The target was the DNA/RNA-binding protein Alba from a Candidatus Bathyarchaeota archaeon.

Target sequence: MGSQLDTIKVGKKEVWAYVTACITSFNSGCKELTIRARGDAISKAVDVVNSLERSFLKKIDIKDIKISSDELEDGDKKIWKSAIEIRIAIS

Starting nanobody, numbered sequentially along the chain: EVQLVESGGGLVQAGESLRLSCAASGSSEKIYVMGWYRQPPGKQREGVAAIYPGDVKNYAESVKGRFAISKANAKNTVYLQMNSLRPEDTAVYYCKVTTDHRDYWGQGTQVTVSS

All structures and effects on binding described here were computed, not measured.

## Variant 1: positions 52, 53 and 96

Changing the nanobody's tyrosine 52 to isoleucine, proline 53 to serine and lysine 96 to leucine was predicted to impair binding. In CDR2, Tyr52 had rested against target Ile23, Ser55 and Phe56 and hydrogen-bonded to the Ser55 backbone. Isoleucine lost that bond and the Phe56 contact, while in CDR3, Leu96 gave up a hydrogen bond to the backbone of target Arg54. A new hydrogen bond from Ser53 to target Thr20 and a salt bridge from binder Lys30 to target Glu14 evidently did not compensate.

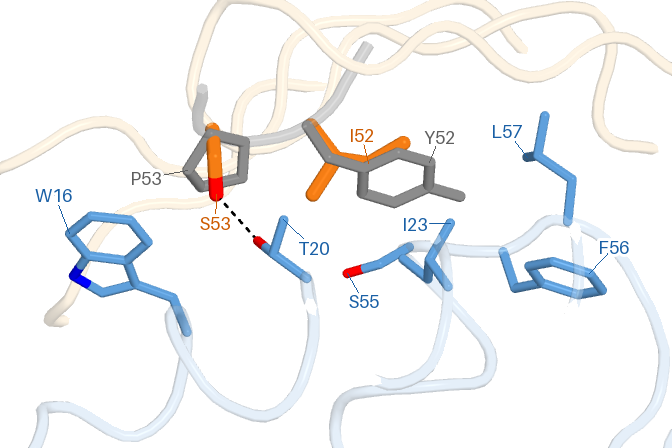
Tyrosine 52 to isoleucine and proline 53 to serine, with old side chains in gray, new ones in orange and target residues, including Trp16, Thr20, Ile23 and Ser55, in blue. Dashes in these pictures mark polar contacts in a single prediction; the text follows the consensus of the predictions, so the two can differ.

## Variant 2: position 52

On its own, tyrosine 52 to isoleucine was also predicted to be damaging. Isoleucine retained only the contact with target Ile23, and binder Asn58 lost touch with target Phe56. A shorter aliphatic side chain probably could not replace a ring that spanned several residues and carried a polar tip.

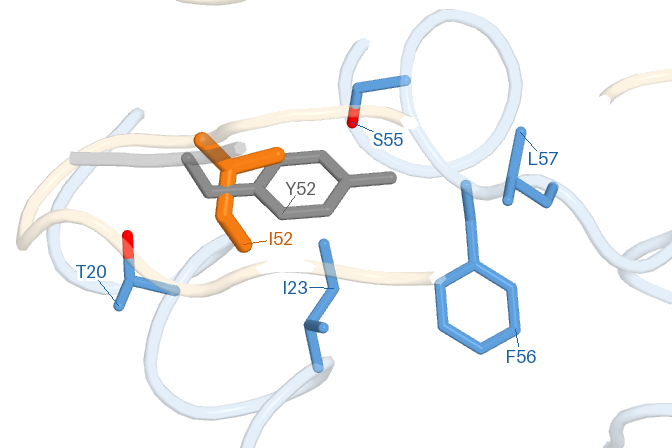
Tyrosine 52 to isoleucine, beside target Ile23, Ser55 and Phe56.

## Variant 3: position 32

Tyrosine 32 to valine, in CDR1, was predicted to be tolerated, but with no gain the starting design remained the parent sequence. Valine lay against target Trp16 as tyrosine had, although binder Pro53 no longer did. An aromatic ring therefore seemed unnecessary at position 32.

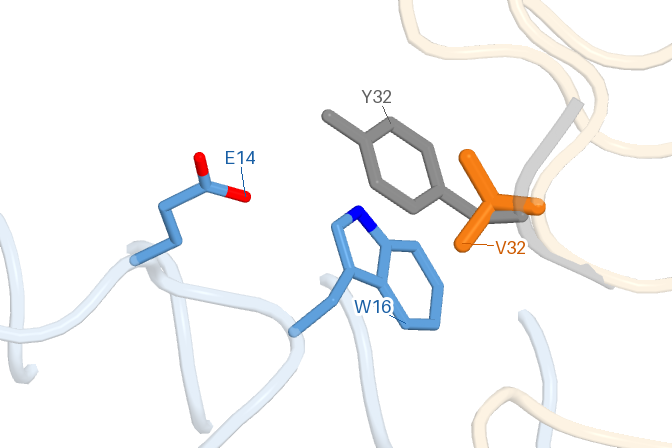
Tyrosine 32 to valine, near target Glu14 and Trp16.

## Variant 4: positions 30 and 32

Two CDR1 substitutions, lysine 30 to arginine and tyrosine 32 to phenylalanine, left predicted binding about the same. Lys30 had made no stable contact, and arginine only grazed target Glu14. Phe32 preserved the packing against target Trp16, while binder Pro53 again lost it. Both substitutions were conservative, and neither added a firm interaction.

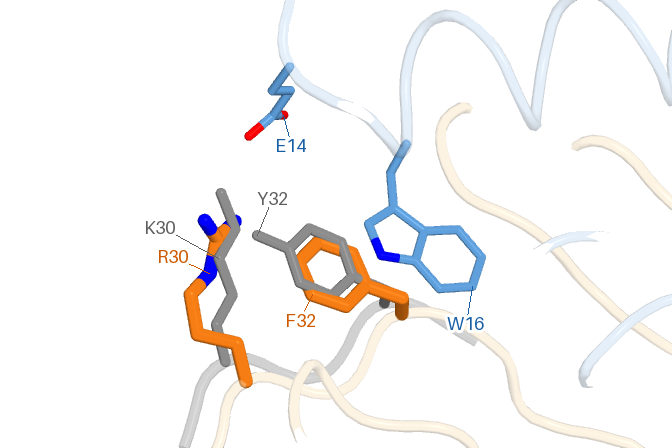
Lysine 30 to arginine and tyrosine 32 to phenylalanine, with target Glu14 and Trp16.

## Variant 5: positions 32 and 58

Tyrosine 32 to lysine with asparagine 58 to glycine was predicted to be neutral. Lys32 still leaned on target Trp16, presumably through its long hydrocarbon stem. In CDR2, Asn58 had hydrogen-bonded to target Asn27 and touched target Phe56 and Leu57, whereas glycine merely brushed Leu57. Either those contacts mattered little or the lysine offset their loss.

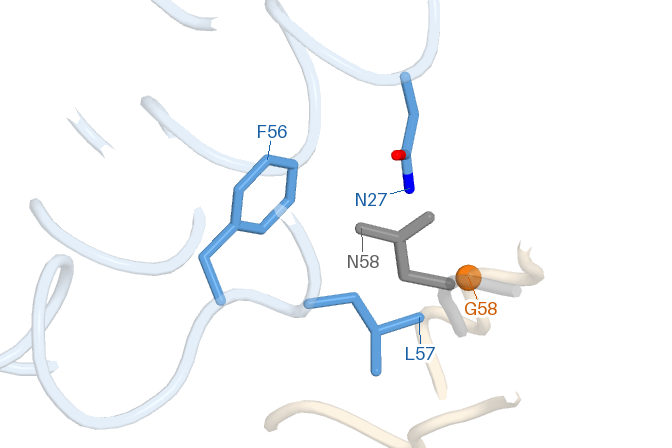
Asparagine 58 to glycine, facing target Asn27, Phe56 and Leu57.

## Variant 6: positions 32, 33 and 58

Together, tyrosine 32 to glycine, valine 33 to lysine and asparagine 58 to serine were predicted to impair binding. Gly32 scarcely reached target Trp16, and Ser58 made only faint contact with target Asn27, Phe56 and Leu57. In CDR1, Lys33 kept valine's contact with target Trp16 and added target Ser55. Thinner packing at position 32 was one plausible cause, though the three effects could not be separated.

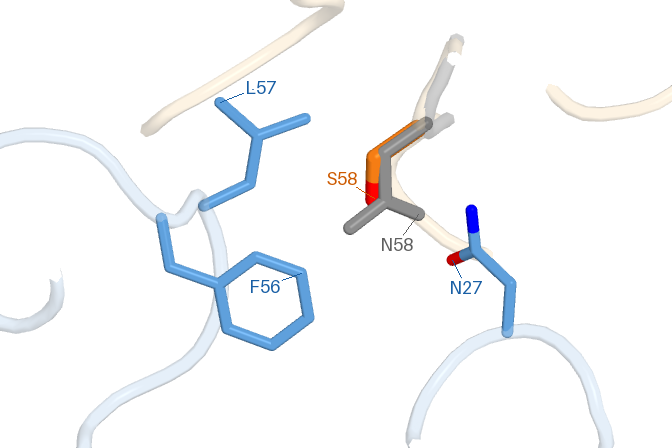
Asparagine 58 to serine, alongside target Asn27, Phe56 and Leu57.

## Variant 7: position 50

Alanine 50 to tyrosine, in CDR2, was predicted to be damaging. Alanine's methyl group had sat against target Leu57, but the ring met target Ser55 instead. Elsewhere, binder Tyr32 gained a hydrogen bond to target Glu14 and binder Pro53 left target Trp16. These changes suggested that the added bulk had shifted the nanobody's fit.

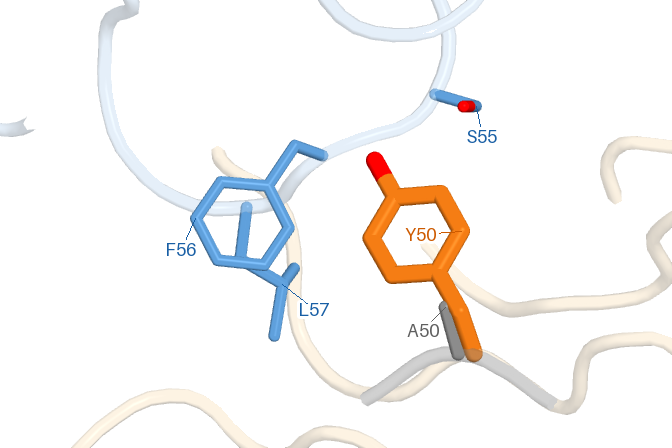
Alanine 50 to tyrosine, next to target Ser55, Phe56 and Leu57.

## Variant 8: positions 52 and 58

Pairing tyrosine 52 to valine with asparagine 58 to aspartate was predicted to impair binding. Aspartate reproduced asparagine's contacts, including the hydrogen bond to target Asn27. Valine reached target Ile23 but neither Ser55 nor Phe56 of the target. The resemblance to variant 2 pointed to the missing tyrosine, although a cost from the new charge could not be excluded.

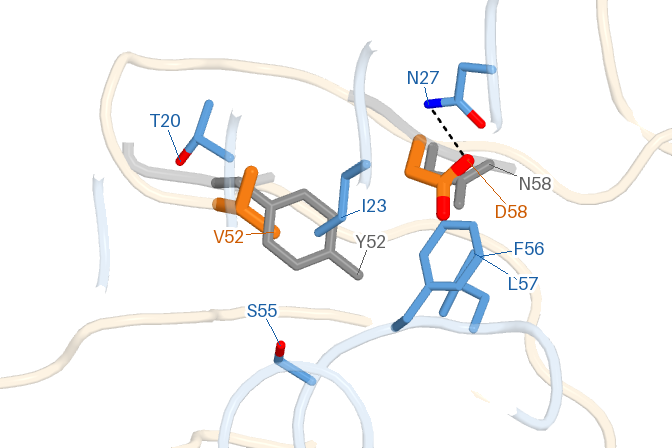
Tyrosine 52 to valine and asparagine 58 to aspartate, with target Ile23, Asn27, Ser55 and Phe56.

## Variant 9: positions 52 and 58

Tyrosine 52 to isoleucine with asparagine 58 to tyrosine was predicted to be severely damaging. The nanobody could not be placed reliably on the target, so no contacts were available to explain the size of the loss.

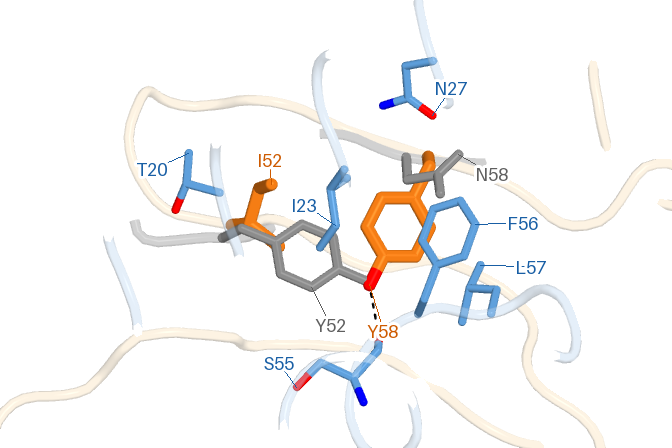
Tyrosine 52 to isoleucine and asparagine 58 to tyrosine, near target Ile23, Asn27, Phe56 and Leu57.

## Variant 10: position 53

The substitution of proline 53 to glutamate was predicted to be tolerated. Proline's packing against target Trp16 gave way to a glancing contact with target Thr20, and binder Tyr52 lost target Phe56. As in variants 3 and 4, the proline's contact appeared dispensable.

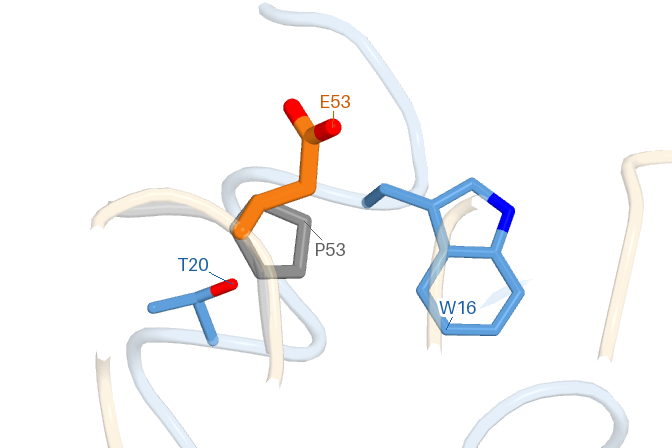
Proline 53 to glutamate, beside target Trp16 and Thr20.

## Variant 11: position 96

Lysine 96 to leucine, this time alone, was predicted to impair binding. Lysine had hydrogen-bonded to the backbone of target Arg54, whereas leucine made no lasting contact. The position apparently called for a long side chain ending in a hydrogen-bond donor. The parent sequence was still the starting design.

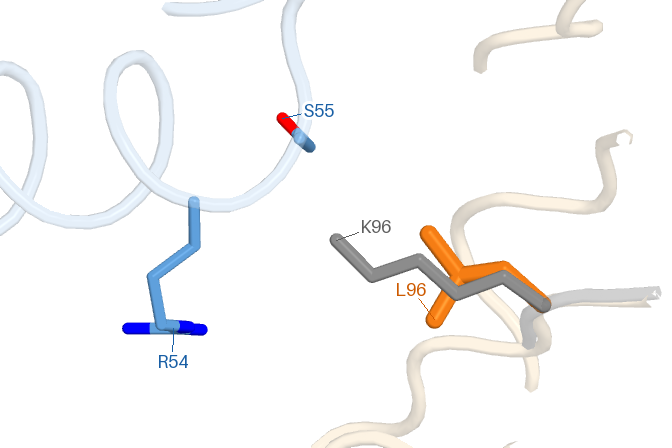
Lysine 96 to leucine, opposite target Arg54 and Ser55.

## Variant 12: position 32

Tyrosine 32 to serine was predicted to be advantageous, and this variant became the parent sequence. Serine stayed against target Trp16 and added a hydrogen bond to it, while the backbone of binder Thr99, in CDR3, gained one to target Arg54. Tryptophan can hydrogen-bond as well as pack, and a hydroxyl on a short side chain may have been better placed to exploit this than tyrosine's.

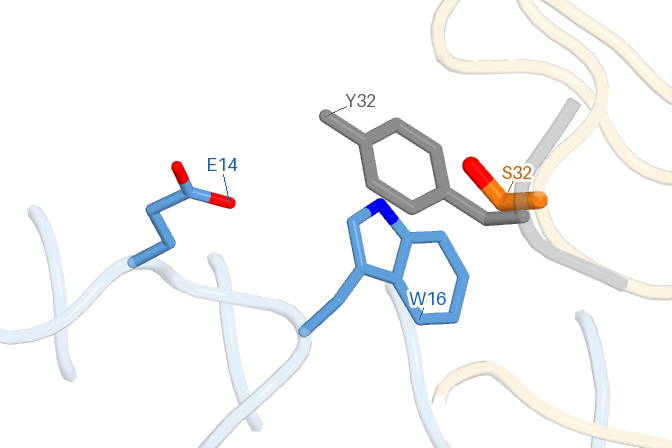
Tyrosine 32 to serine, with target Glu14 and Trp16.

## Variant 13: positions 52 and 103

Combining tyrosine 52 to asparagine with aspartate 103 to lysine was predicted to impair binding greatly. In the parent sequence, Tyr52 had engaged target Ile23 and Ser55, and Asp103 in CDR3 had formed a salt bridge with target Arg54. No trustworthy model of the new complex emerged. Losing the ring and putting a positive charge near the arginine were both possible causes.

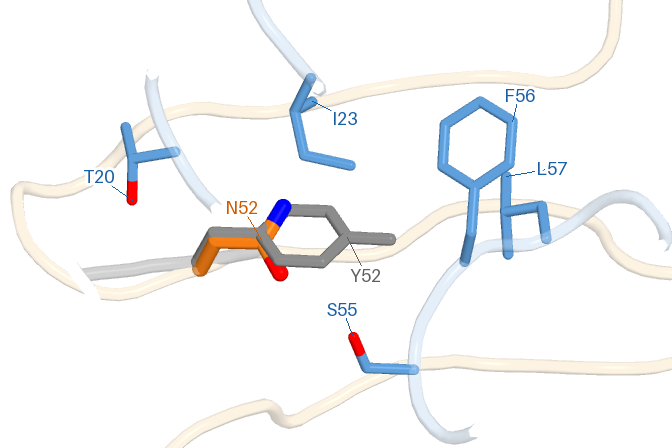
Tyrosine 52 to asparagine, with the variant overlaid on the parent's pose near target Ile23, Ser55 and Phe56.

## Variant 14: positions 59 and 98

Tyrosine 59 to isoleucine in CDR2 and threonine 98 to serine in CDR3 were jointly predicted to be damaging. The local contacts did not explain this, since residue 59 still skimmed target Leu57 and residue 98 still met target Trp16. The effect may have been indirect: binder Val33 lost a contact with target Ser55, and binder Thr99 lost its backbone bond to target Arg54.

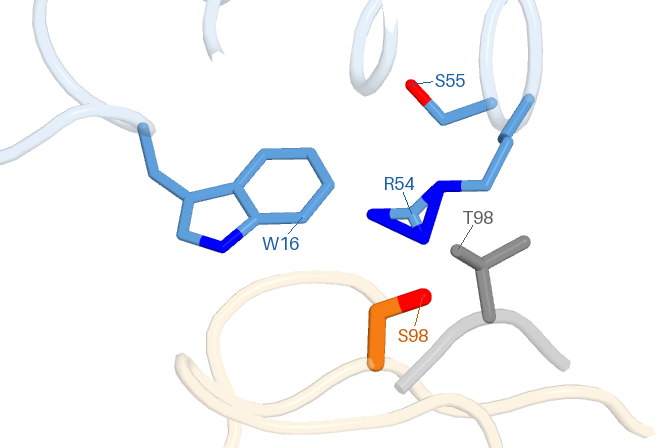
Threonine 98 to serine, among target Trp16, Arg54 and Ser55.

## Variant 15: positions 32 and 33

Serine 32 to arginine with valine 33 to glutamine was predicted to improve binding greatly, and both substitutions entered the parent sequence. Arg32 gave up serine's hydrogen bond to target Trp16 but still lay against that residue, and it formed a salt bridge with target Glu14. Gln33 kept valine's contacts with target Trp16 and Ser55 and added a hydrogen bond to the Ser55 backbone.

Binder Tyr52 also gained packing against target Trp16 and Val19 and a further hydrogen bond to target Ser55. Long side chains that pack with their stems and bond with their tips seemed to suit this patch, although neither substitution could be credited alone.

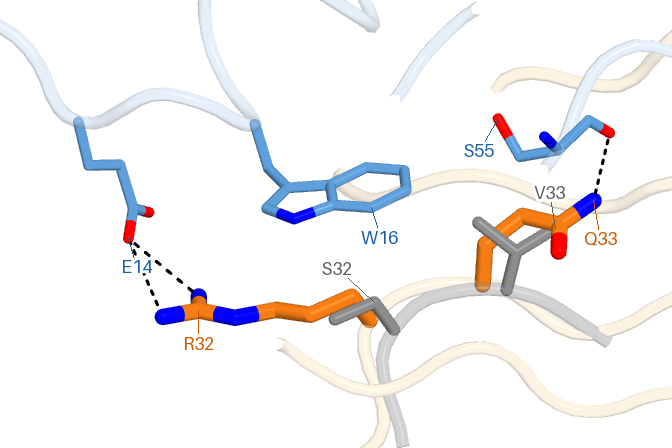
Serine 32 to arginine and valine 33 to glutamine, beside target Glu14, Trp16 and Ser55.

## Variant 16: positions 32, 98 and 103

Arginine 32 to tyrosine, threonine 98 to tyrosine and aspartate 103 to glycine were together predicted to be highly damaging. Tyr32 still touched target Trp16, but the salt bridge to target Glu14 was gone. Tyr98 reached target Arg54 as well as Trp16, while Gly103 lost what had become a marginal contact with that arginine. Binder Pro53 parted from target Trp16, and binder Lys96 lost its bond to the target Arg54 backbone. The missing polar interactions probably outweighed the extra packing.

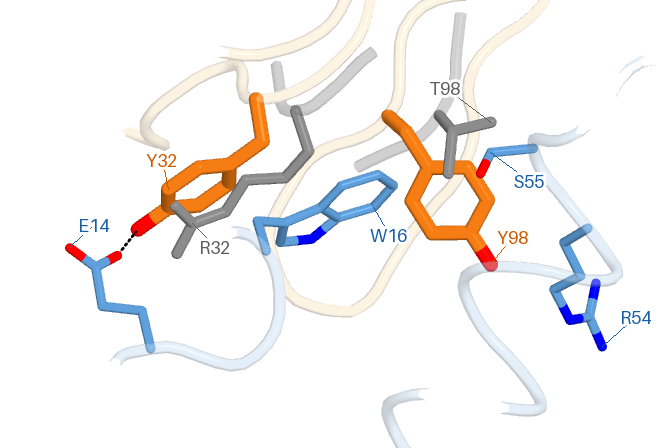
Arginine 32 to tyrosine and threonine 98 to tyrosine, with target Glu14, Trp16 and Arg54.

## Variant 17: positions 57, 58 and 59

In CDR2, changing lysine 57 to isoleucine, asparagine 58 to serine and tyrosine 59 to glutamate was predicted to impair binding sharply. Ile57 and Ser58 maintained the hydrogen bonds to target Asn27, Ser58 picked up target Leu57, and Glu59 remained peripheral. Some contacts appeared elsewhere, including one between framework Tyr37 and target Leu57. However, binder Tyr52 exchanged everything it had gained in variant 15 for contact with target Phe56, which may have been the larger cost.

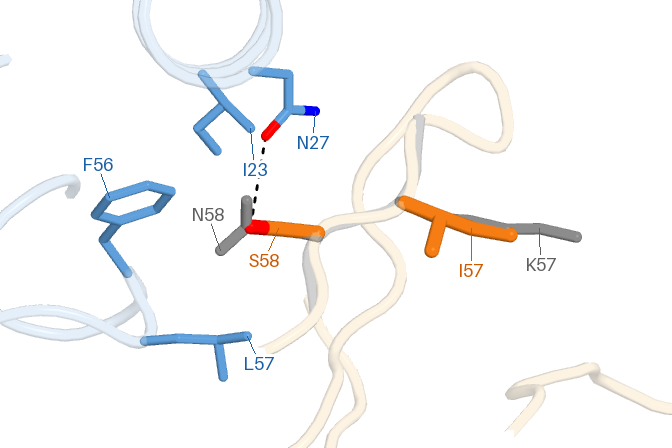
Lysine 57 to isoleucine and asparagine 58 to serine, near target Ile23, Asn27, Phe56 and Leu57.

## Variant 18: positions 57, 98 and 102

Lysine 57 to proline, threonine 98 to valine and arginine 102 to alanine were predicted to be advantageous as a set, and all were carried forward. Pro57 preserved the backbone hydrogen bond to target Asn27, although binder Val56 lost contact with target Ile23. Val98, shaped like threonine but nonpolar, touched target Ser55 in addition to Trp16. In CDR3, Arg102 had lacked a stable partner, whereas the backbones of Ala102 and Thr99 now both bonded to target Arg54. Removing a positive charge may have let the loop settle beside that arginine, but no variant isolated this effect.

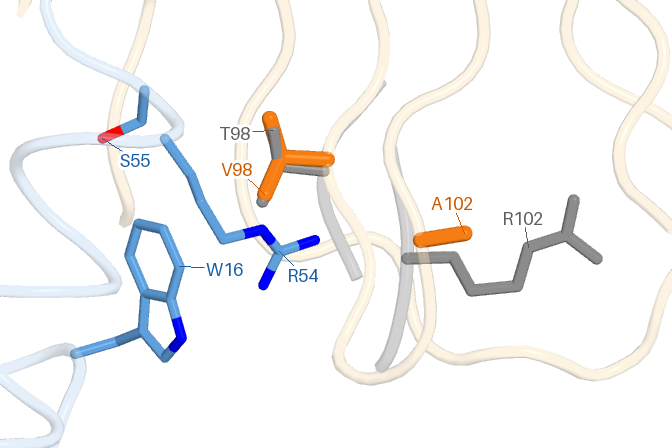
Threonine 98 to valine and arginine 102 to alanine, alongside target Trp16, Arg54 and Ser55.

## The resulting design

Variant 18 was the best design overall, with predicted binding far better than at the start and a confidently modelled interface. Its new residues were Arg32, Gln33, Pro57, Val98 and Ala102.

Final sequence: EVQLVESGGGLVQAGESLRLSCAASGSSEKIRQMGWYRQPPGKQREGVAAIYPGDVPNYAESVKGRFAISKANAKNTVYLQMNSLRPEDTAVYYCKVVTDHADYWGQGTQVTVSS

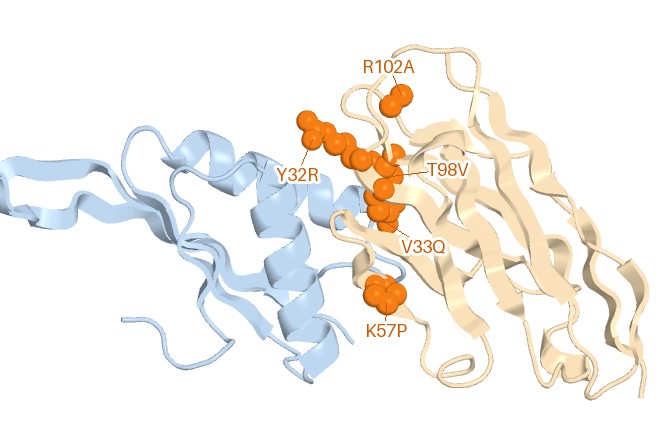
The whole final complex, with the target in pale blue, the nanobody in pale orange and side chains that differ from the start as orange spheres.

## What the predictions favored

The predictions favored a binder that packed around target Trp16 and made polar contacts with target Glu14, Arg54 and Ser55. Single substitutions supported keeping three binder residues: tyrosine at 52, to cover the helical surface and bond to target Ser55; lysine at 96, to reach the target Arg54 backbone; and a small alanine at 50, against target Leu57. In CDR1, the long polar pair Arg32 and Gln33 fared best. Pro57, nonpolar Val98 and small Ala102 were favored as a group, in a design where the CDR3 backbone and acidic Asp103 both engaged target Arg54.

Binder positions 30 and 53 appeared more forgiving, and position 32 accepted several side chains that maintained contact with target Trp16. The predictions argued against replacing Tyr52, putting a bulky ring at 50 or removing the donor at 96. Less certainly, because these changes came only in combinations, they also disfavored glycine at 32, replacing Tyr59 and giving up the negative charge at 103.